The feature to notice first on this target is an arginine: a positive charge on a helix, close to a mostly greasy strip of leucine, proline, methionine and valine. A binder here has to answer that charge and cover the grease at once. The target is a bacterial toxin YdaT domain-containing protein from Enterobacteriaceae, and the binder is a nanobody. Structures and outcomes alike are computed, not measured; each verdict on binding is a prediction drawn from a modelled interface.

Target sequence: MEFNFNLIKQTLLTFAAEKGQAYAANKIAEEYIALGGTALRLVAGKTWNNEQNIYHRWIHCDTPLKREKIRQLMPAILTALPRNLSARLVLANSMEYRALQLAKEAVNEAADAYVAATVVDVVSQLNSTPDSLALVLH

Starting nanobody: QVQLVESGGGLVQAGGSLRLSCAASGIPLWWFNMAWYRQDPGKQRALVARITGLGKIKYDDSVKGRFTISRDNAKNTVHLQMNSLKPEDTAVYYCNARRGSDTDGYWGQGTQVTVSS

Predicted starting complex, target first:
């Protein structure tokens, strides 16, 4: 559901704890601009504004709009993070994707088993001919 | 696990077109800088085109105006539209995903493009 946003928030908080909130926000803003970002109004040198937007407002991910802001930041976040922290986000997303694929396969297998059981029931009814039933009734 | 799968390669006549596709699984591909590289026998892979997660694009000079890189976030794919193909475009083309300047990145298996005279 919203698993990735909680992990993203915790990772951003860890980054700020290690490097300082102003540094972390400004590094993310710099990478956002370098990667070609334009929609989020992150401006080089406006360190207070960038910090307030990322670490005071958007990080909470408590509305669809804030979640969208964080989605747009993800390339910049991954670039700005130390490798160990960015690898954690990639791994967690990979694990979630794999779990979804296994769940889809399990649903398909259950549907196939249901169809197969229906075919077995139909075949069983066809093999129960009137001659066979007459012998058993007597 | 991040997995990249290329498709769309093949044999084409000079002047023709091909569209290469790279499907990503395990990640939203727009988290990464995506690129197409080519490899000639005995040489290192060379950048052909790159698109950042935020849409900044770079092309090798030899393909500008002929090739177009694009991303389809809904399908989690990146594409290389190759127009006005020349025999010297013959190579194996690889899809690559990496964060920022990360040198390790993720690679696909490659797809052969052959342009005949």
């Amino acid at each position: 559901m919203e698993f990735n946003f909680n992990l993203i928030k915790q990772t951003l908080l860890t980054f700020a704890a290690e490097k300082g909130q102003a540094y972390a926000a400004n590094k993310i803003a710099e990478e956002y601009i370098a990667l070609g970002g334009t929609a989020l109004r992150l401006v080089a040198g406006k360190t207070w504004n960038n910090e307030q937007n990322i670490y005071h407002r958007w990080i909470h991910c408590d509305t669809p709009l804030k979640r969208e802001k964080i989605r747009q930041l993800m390339p910049a976040i991954l670039t700005a993070l130390p490798r160990n922290l960015s690898a954690r986000l990639v791994l967690a997303n990979s694990m979630e994707y794999r779990a979804l694929q296994l769940a889809k396969e399990a649903v398909n297998e259950a549907a196939d088993a249901y169809v197969a059981a229906t075919v077995v029931d139909v075949v069983s009814q066809l093999n129960s001919t009137p001659d066979s039933l007459a012998l058993v009734l007597h | 696990q991040v997995q990249l799968v290329e498709s769309g390669g093949g044999l084409v006549q000079a002047g023709g077109s091909l569209r290469l596709s790279c499907a990503a699984s395990g990640i939203p591909l727009w988290w990464f800088n995506m690129a197409w590289y080519r490899q000639d026998p005995g040489k290192q892979r060379a950048l052909v085109a790159r698109i950042t997660g935020l849409g900044k694009i770079k092309y090798d000079d030899s393909v500008k105006g002929r090739f177009t890189i694009s991303r389809d976030n809904a399908k989690n794919t990146v594409h290389l539209q190759m127009n006005s193909l020349k025999p010297e475009d013959t190579a194996v083309y690889y899809c690559n995903a990496r964060r920022g300047s990360d040198t390790d990145g993720y690679w696909g298996q490659g797809t052969q493009v052959t342009v005949s005279s």

Numbering simply runs along each chain as shown. The arginine is the target's Arg83, and in the starting model the binder's Asp102 and Asp104, both in CDR3, form salt bridges with it. The binder's Arg99 hydrogen-bonds to the target's Ser86 and to the backbone of Leu78 and Thr79. In CDR1, the binder's Trp30 and Trp31 cover the greasy strip. In CDR2, Leu54 and Thr52 work around the target's Leu35. This starting design is the first baseline.

## Candidate 1: Trp31→Tyr and Ser101→Arg

Trp31→Tyr plus Ser101→Arg, set against the baseline: predicted worse. Trp31, in CDR1, starts out against the target's Met74, Leu78 and Asn93; Tyr31 keeps the last two but loses Met74. In CDR3, Ser101 has no lasting contact, while Arg101 forms a salt bridge with the target's Glu31. A likely reason is that the smaller, more polar tyrosine covers less grease, and the new salt bridge doesn't make up for it. The changes come as a pair, so that stays tentative. The baseline is unchanged.

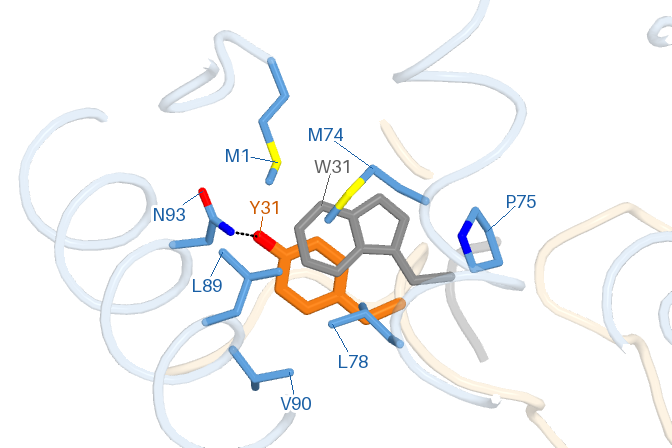
Trp31→Tyr, old side chain gray and new one orange, with target residues including Met74, Leu78 and Asn93 in blue. In every panel, a dashed line is a polar contact in that particular model; the text follows the consensus of the predictions, so the two can differ.

## Candidate 2: Thr52→His and Gly55→Ala

The interface with Thr52→His and Gly55→Ala is likely much worse than the baseline's. Both positions are in CDR2. The side chain of Thr52 hydrogen-bonds to the backbone of the target's Leu35 and also rests against that residue; Gly55 only grazes it. For the double change, the model offers no placement worth trusting, so the new contacts can't be read. Histidine is bulkier than threonine and may not fit the same spot, but the alanine could share the blame. The baseline stays.

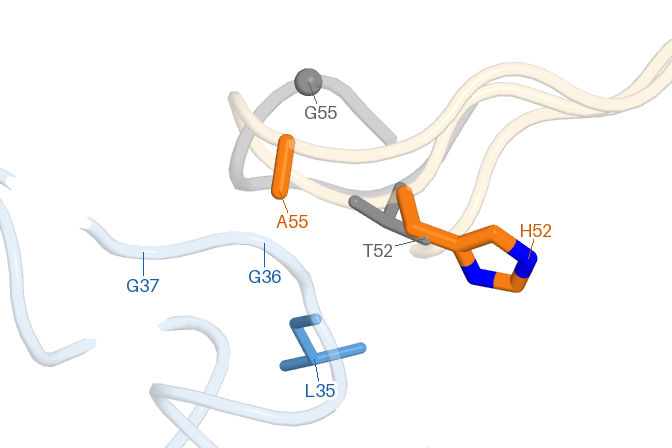
Thr52→His and Gly55→Ala laid onto the earlier pose, near the target's Leu35, Gly36 and Gly37.

## Candidate 3: Gly53→Asp

Put simply, Gly53→Asp is predicted to make this binder hold the target far less tightly. Gly53 is in CDR2, where it lightly brushes the target's Pro75. Again the changed binder can't be placed reliably. This is a single change, so the predicted loss belongs to it. The probable problem is that aspartate brings bulk and a negative charge to a place where glycine had no side chain at all, beside a proline that offers no charge in return. The baseline carries on as before.

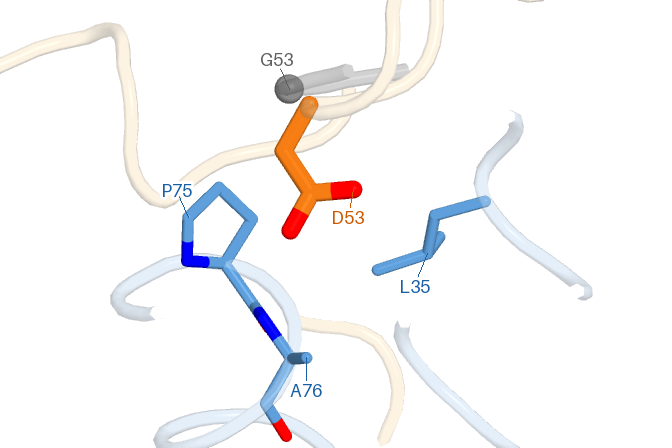
Gly53→Asp laid onto the earlier pose, with the target's Leu35, Pro75 and Ala76.

## Candidate 4: Leu54→Thr

Adding Leu54→Thr to the binder should make binding much weaker. Leu54 is the greasy centre of CDR2, nestled among the target's Tyr32, Leu35, Gly37 and Pro75. No dependable pose comes back for Thr54, so there are no new contacts to compare. Threonine is smaller and more polar than leucine, so it would be expected to fill a greasy site less well. The baseline keeps its leucine.

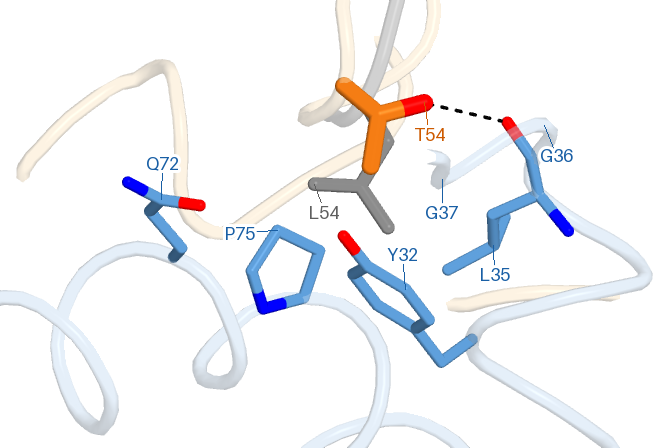
Leu54→Thr, with the target's Tyr32, Leu35, Gln72 and Pro75 among the residues drawn.

## Candidate 5: Pro28→Tyr

Candidate Pro28→Tyr; target binding predicted to be diminished. Pro28, in CDR1, makes only glancing contact with the target's Asn93. Tyr28 finds nothing lasting to touch, and the whole binder is modelled in a different pose. One guess is that the large aromatic ring is hard to accommodate here, though with the pose changed, the contacts don't settle the cause. The baseline remains in place.

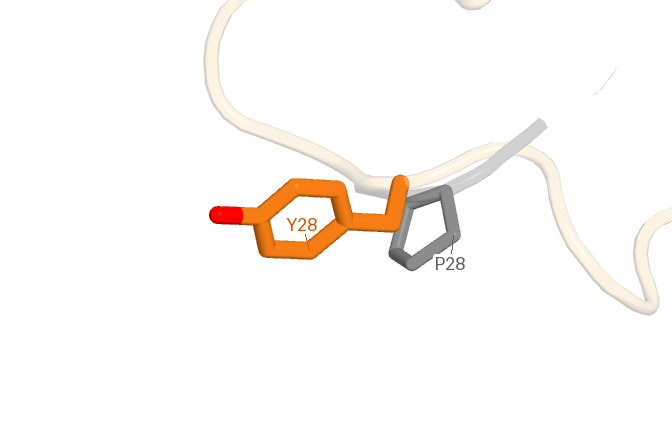
Pro28→Tyr, with the old binder laid onto the new pose; no target residue is close enough to be drawn.

## Candidate 6: Pro28→Glu and Trp31→Tyr

If this binder takes on Pro28→Glu and Trp31→Tyr, it is expected to bind the target less strongly. Glu28 does find partners: it touches the target's Met1 and Ser94 and forms a salt bridge with Arg98. Tyr31 sits on Leu78 and Val90, where Trp31 had covered Met74, Leu78 and Asn93. The pose shifts, and contacts disappear elsewhere: Trp30 leaves the target's Arg71, Phe32 leaves Val90, and Leu54 leaves Gly37. The new salt bridge probably doesn't repay that lost packing, but the pair can't show which change costs more. The baseline is kept.

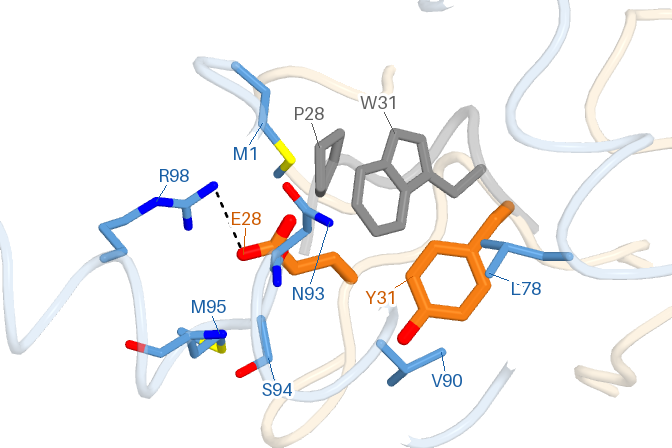
Pro28→Glu and Trp31→Tyr, with the target's Leu78, Val90, Ser94 and Arg98 among the residues drawn.

## Candidate 7: Pro28→Glu and Ser101→Arg

Pro28→Glu plus Ser101→Arg, set against the baseline: predicted better. Glu28 now hydrogen-bonds to the target's Ser94, where Pro28 had only grazed Asn93. Arg101 forms salt bridges with the target's Glu30 and Glu31 and lies against Ala34, although the like charge of Lys27 is close by. The pose shifts too: Trp30 gains Met1 and Leu78 but gives up Arg71, while Trp31 gains Pro75 and gives up Met74 and Asn93.

Opposite charges meeting at the two glutamates are a plausible source of the gain. Each change also appeared earlier beside Trp31→Tyr and lost; here Trp31 is intact. Neither has been tried alone, so the credit stays shared. This candidate, with both changes, becomes the baseline.

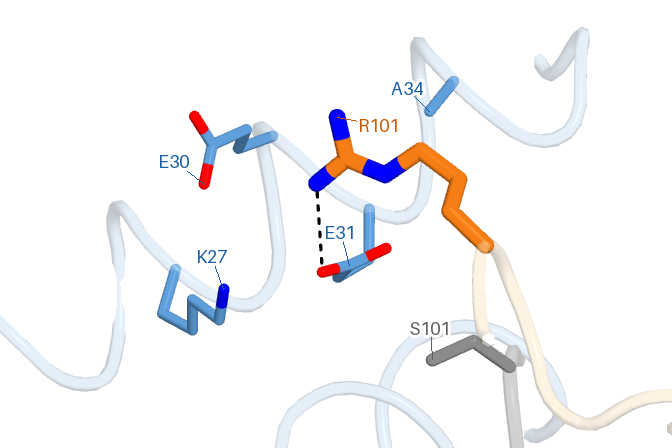
Ser101→Arg, with the target's Lys27, Glu30, Glu31 and Ala34.

## Candidate 8: Gly55→Asp

The interface with Gly55→Asp is likely better than the baseline's. The contacts don't explain why: neither Gly55 nor Asp55 has a lasting contact with the target. The useful comparison is with Gly53, two residues earlier in the same loop, where the same glycine-to-aspartate change was predicted to be very costly. An acid is evidently not barred from CDR2 as a whole; the exact position matters. Asp55 is carried forward, joining Glu28 and Arg101 in the new baseline.

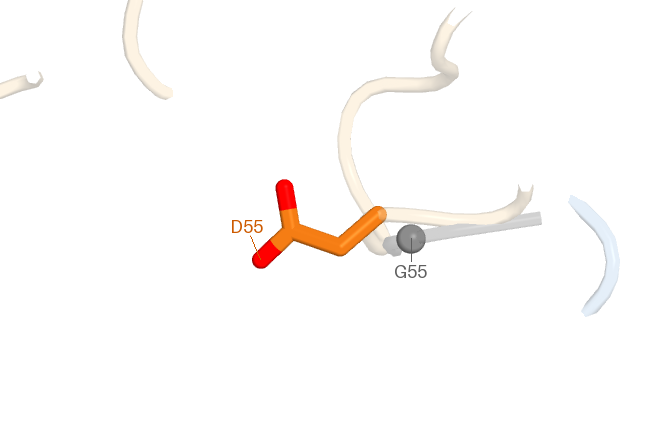
Gly55→Asp; no target residue is close enough to be drawn.

## Candidate 9: Trp30→Val

Put simply, Trp30→Val is predicted to make this binder hold the target far less tightly. In the current baseline, Trp30 covers the target's Phe3, Met74, Pro75 and Leu78. The model can't settle on a trustworthy pose for Val30. Valine is greasy as well, so what is missing is probably size and aromatic surface rather than water-avoiding character. The baseline keeps Trp30.

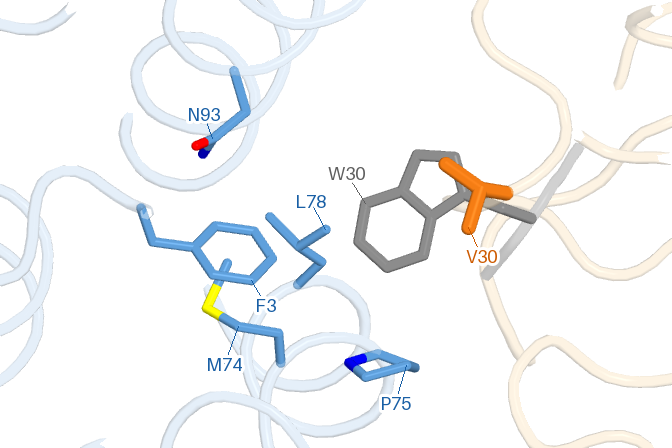
Trp30→Val, with the target's Phe3, Met74, Pro75, Leu78 and Asn93.

## Candidate 10: Trp30→Met and Trp31→Ser

Adding Trp30→Met and Trp31→Ser to the binder should make binding much weaker. Trp30 has the contacts just described, and Trp31 lies on the target's Pro75, Leu78 and Val90. With both replaced, no reliable pose emerges. Methionine is greasy but not aromatic, and serine is small and polar, so a good deal of aromatic cover is likely lost. The two effects can't be separated here. The baseline doesn't move.

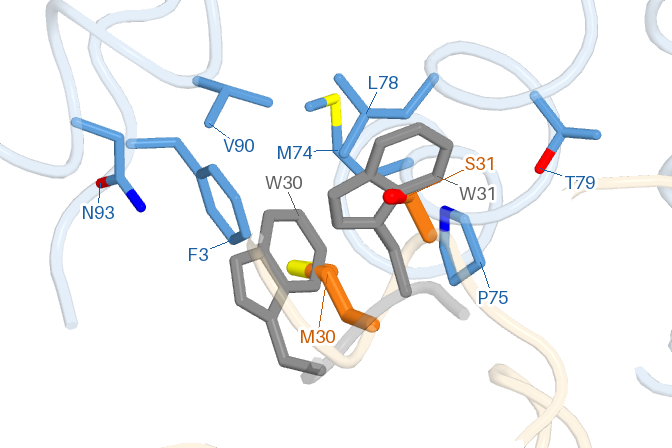
Trp30→Met and Trp31→Ser, with the target's Phe3, Met74, Pro75, Leu78 and Val90 among the residues drawn.

## Candidate 11: Leu54→Lys

Candidate Leu54→Lys; target binding predicted to be severely diminished. Leu54 now rests on the target's Tyr32, Leu35 and Pro75. Lys54 has no pose firm enough to interpret. Lysine is long enough to reach, but it carries a charge into a mostly greasy patch, which is the likely objection. The baseline retains Leu54.

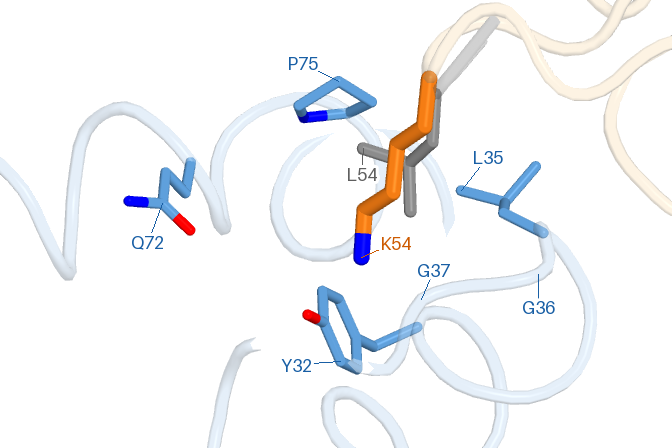
Leu54→Lys laid onto the earlier pose, with the target's Tyr32, Leu35, Gln72 and Pro75 among the residues drawn.

## Candidate 12: Trp31→Ile

If this binder takes on Trp31→Ile, it is expected to bind the target far less strongly. This change tests Trp31 by itself, so the predicted loss is its own. Trp31 touches the target's Pro75, Leu78 and Val90, and no dependable arrangement is found for Ile31. Isoleucine is greasy but smaller and not aromatic, which suggests that grease alone isn't enough here. Trp31 stays in the baseline.

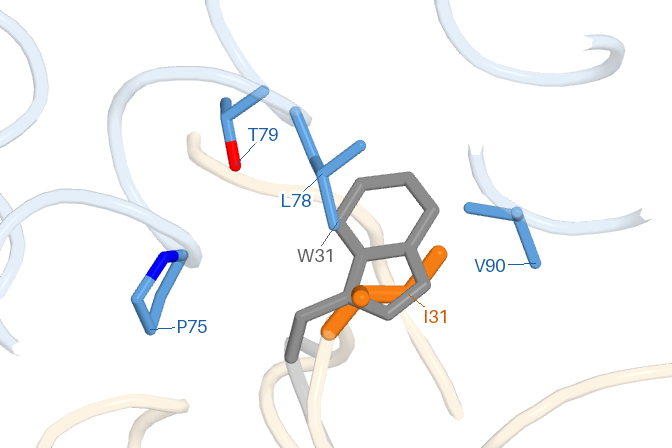
Trp31→Ile, with the target's Pro75, Leu78, Thr79 and Val90.

## Candidate 13: Thr52→Tyr and Leu54→Ile

Thr52→Tyr plus Leu54→Ile, set against the baseline: predicted far worse. Thr52 still has its side-chain hydrogen bond to the backbone of the target's Leu35, and Leu54 its greasy contacts with Tyr32, Leu35 and Pro75. The pair can't be placed with confidence. Tyrosine is much larger than threonine and may crowd the site; isoleucine is as greasy as leucine but branches differently. Either change could be responsible. The baseline holds.

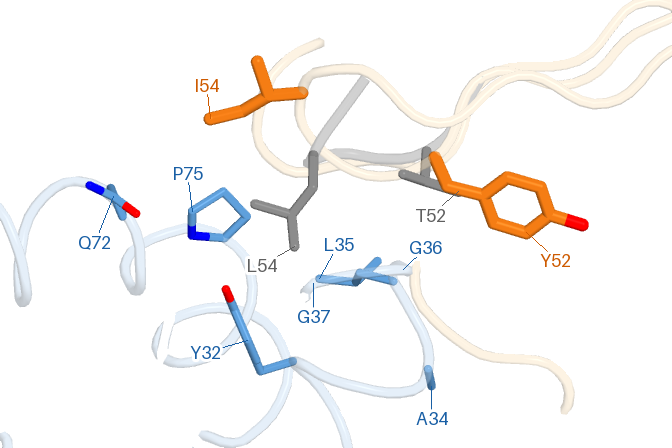
Thr52→Tyr and Leu54→Ile laid onto the earlier pose, with the target's Tyr32, Ala34, Leu35 and Pro75 among the residues drawn.

## Candidate 14: Glu28→Pro and Arg101→Ser

The interface with Glu28→Pro and Arg101→Ser is likely much worse than the baseline's. These changes restore the starting residues at both positions, while keeping Asp55. Glu28 had touched the target's Val90 and hydrogen-bonded to Ser94; Arg101 had its salt bridge with Glu31 and lay against Ala34. Pro28 and Ser101 have no lasting contacts, and the pose shifts. Losing those polar and charged partners is a reasonable explanation, and it agrees with candidate 7, though the two positions are again changed together. Glu28 and Arg101 remain.

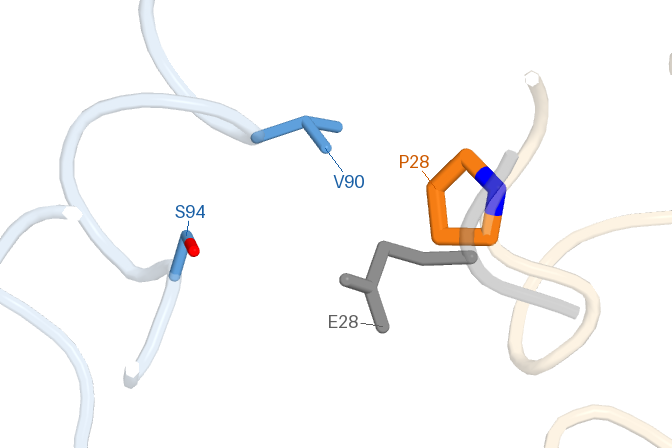
Glu28→Pro, with the target's Val90 and Ser94.

## Candidate 15: Leu54→Ile and Gly100→Asp

Put simply, Leu54→Ile with Gly100→Asp is predicted to make this binder hold the target far less tightly. Leu54 has the same greasy neighbours as before, and Gly100, in CDR3, just skims the target's Thr79. The model gives no usable pose for the pair. Aspartate adds bulk and charge where glycine had neither, which may be the trouble, but isoleucine is not cleared either. The baseline is left as it was.

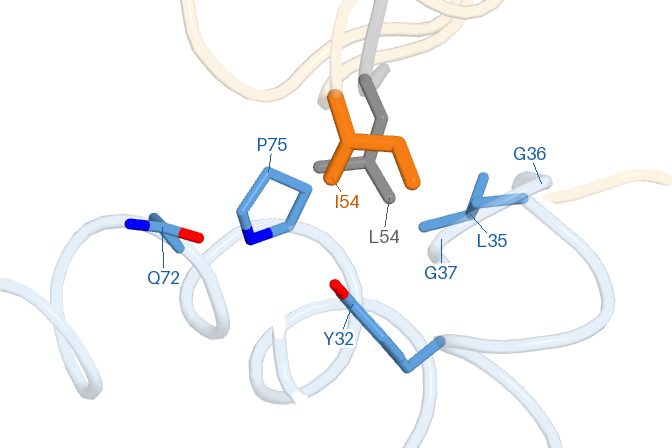
Leu54→Ile, with the target's Tyr32, Leu35, Gln72 and Pro75 among the residues drawn.

The overall best is therefore the baseline set by candidate 8: the starting nanobody with Pro28→Glu, Gly55→Asp and Ser101→Arg. It is predicted to be far better than the start.

Final design: QVQLVESGGGLVQAGGSLRLSCAASGIELWWFNMAWYRQDPGKQRALVARITGLDKIKYDDSVKGRFTISRDNAKNTVHLQMNSLKPEDTAVYYCNARRGRDTDGYWGQGTQVTVSS

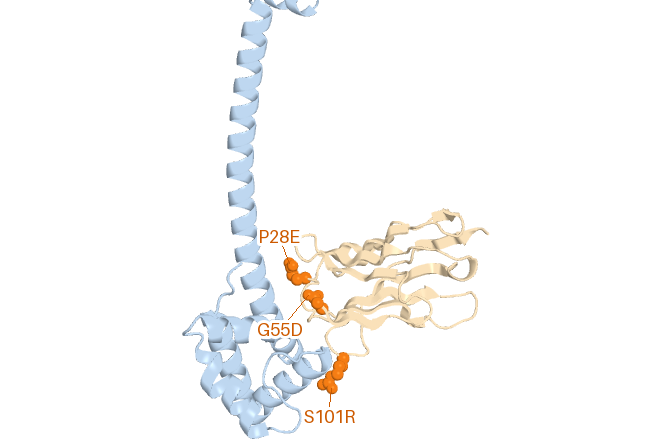
The whole final complex, target pale blue and binder pale orange, with the changed side chains Glu28, Asp55 and Arg101 as orange spheres.

## What this target wants from a binder

The predictions favor large aromatic side chains at binder positions 30 and 31, over the target's Pro75 and Leu78. Valine at 30 and isoleucine at 31 each fail alone, so greasy but smaller isn't enough. Tyrosine at 31 appears only in losing pairs, which makes it doubtful rather than excluded.

Position 54 wants leucine beside the target's Tyr32, Leu35 and Pro75. Threonine and lysine each fail alone; isoleucine fails only in company. Keeping Thr52, with its hydrogen bond to the backbone of Leu35, looks prudent, though its replacements were never tested singly.

Charge helps where it has a partner. Arg101 faces the target's Glu31, Asp102 faces Arg83, and Glu28 hydrogen-bonds to Ser94. Glu28 and Arg101 gain together and lose together when reversed, so their separate shares are unknown.

As for the glycines, avoid aspartate at 53, and be wary of it at 100, where the evidence is from a pair. At 55 aspartate is favored, for reasons the contacts don't reveal.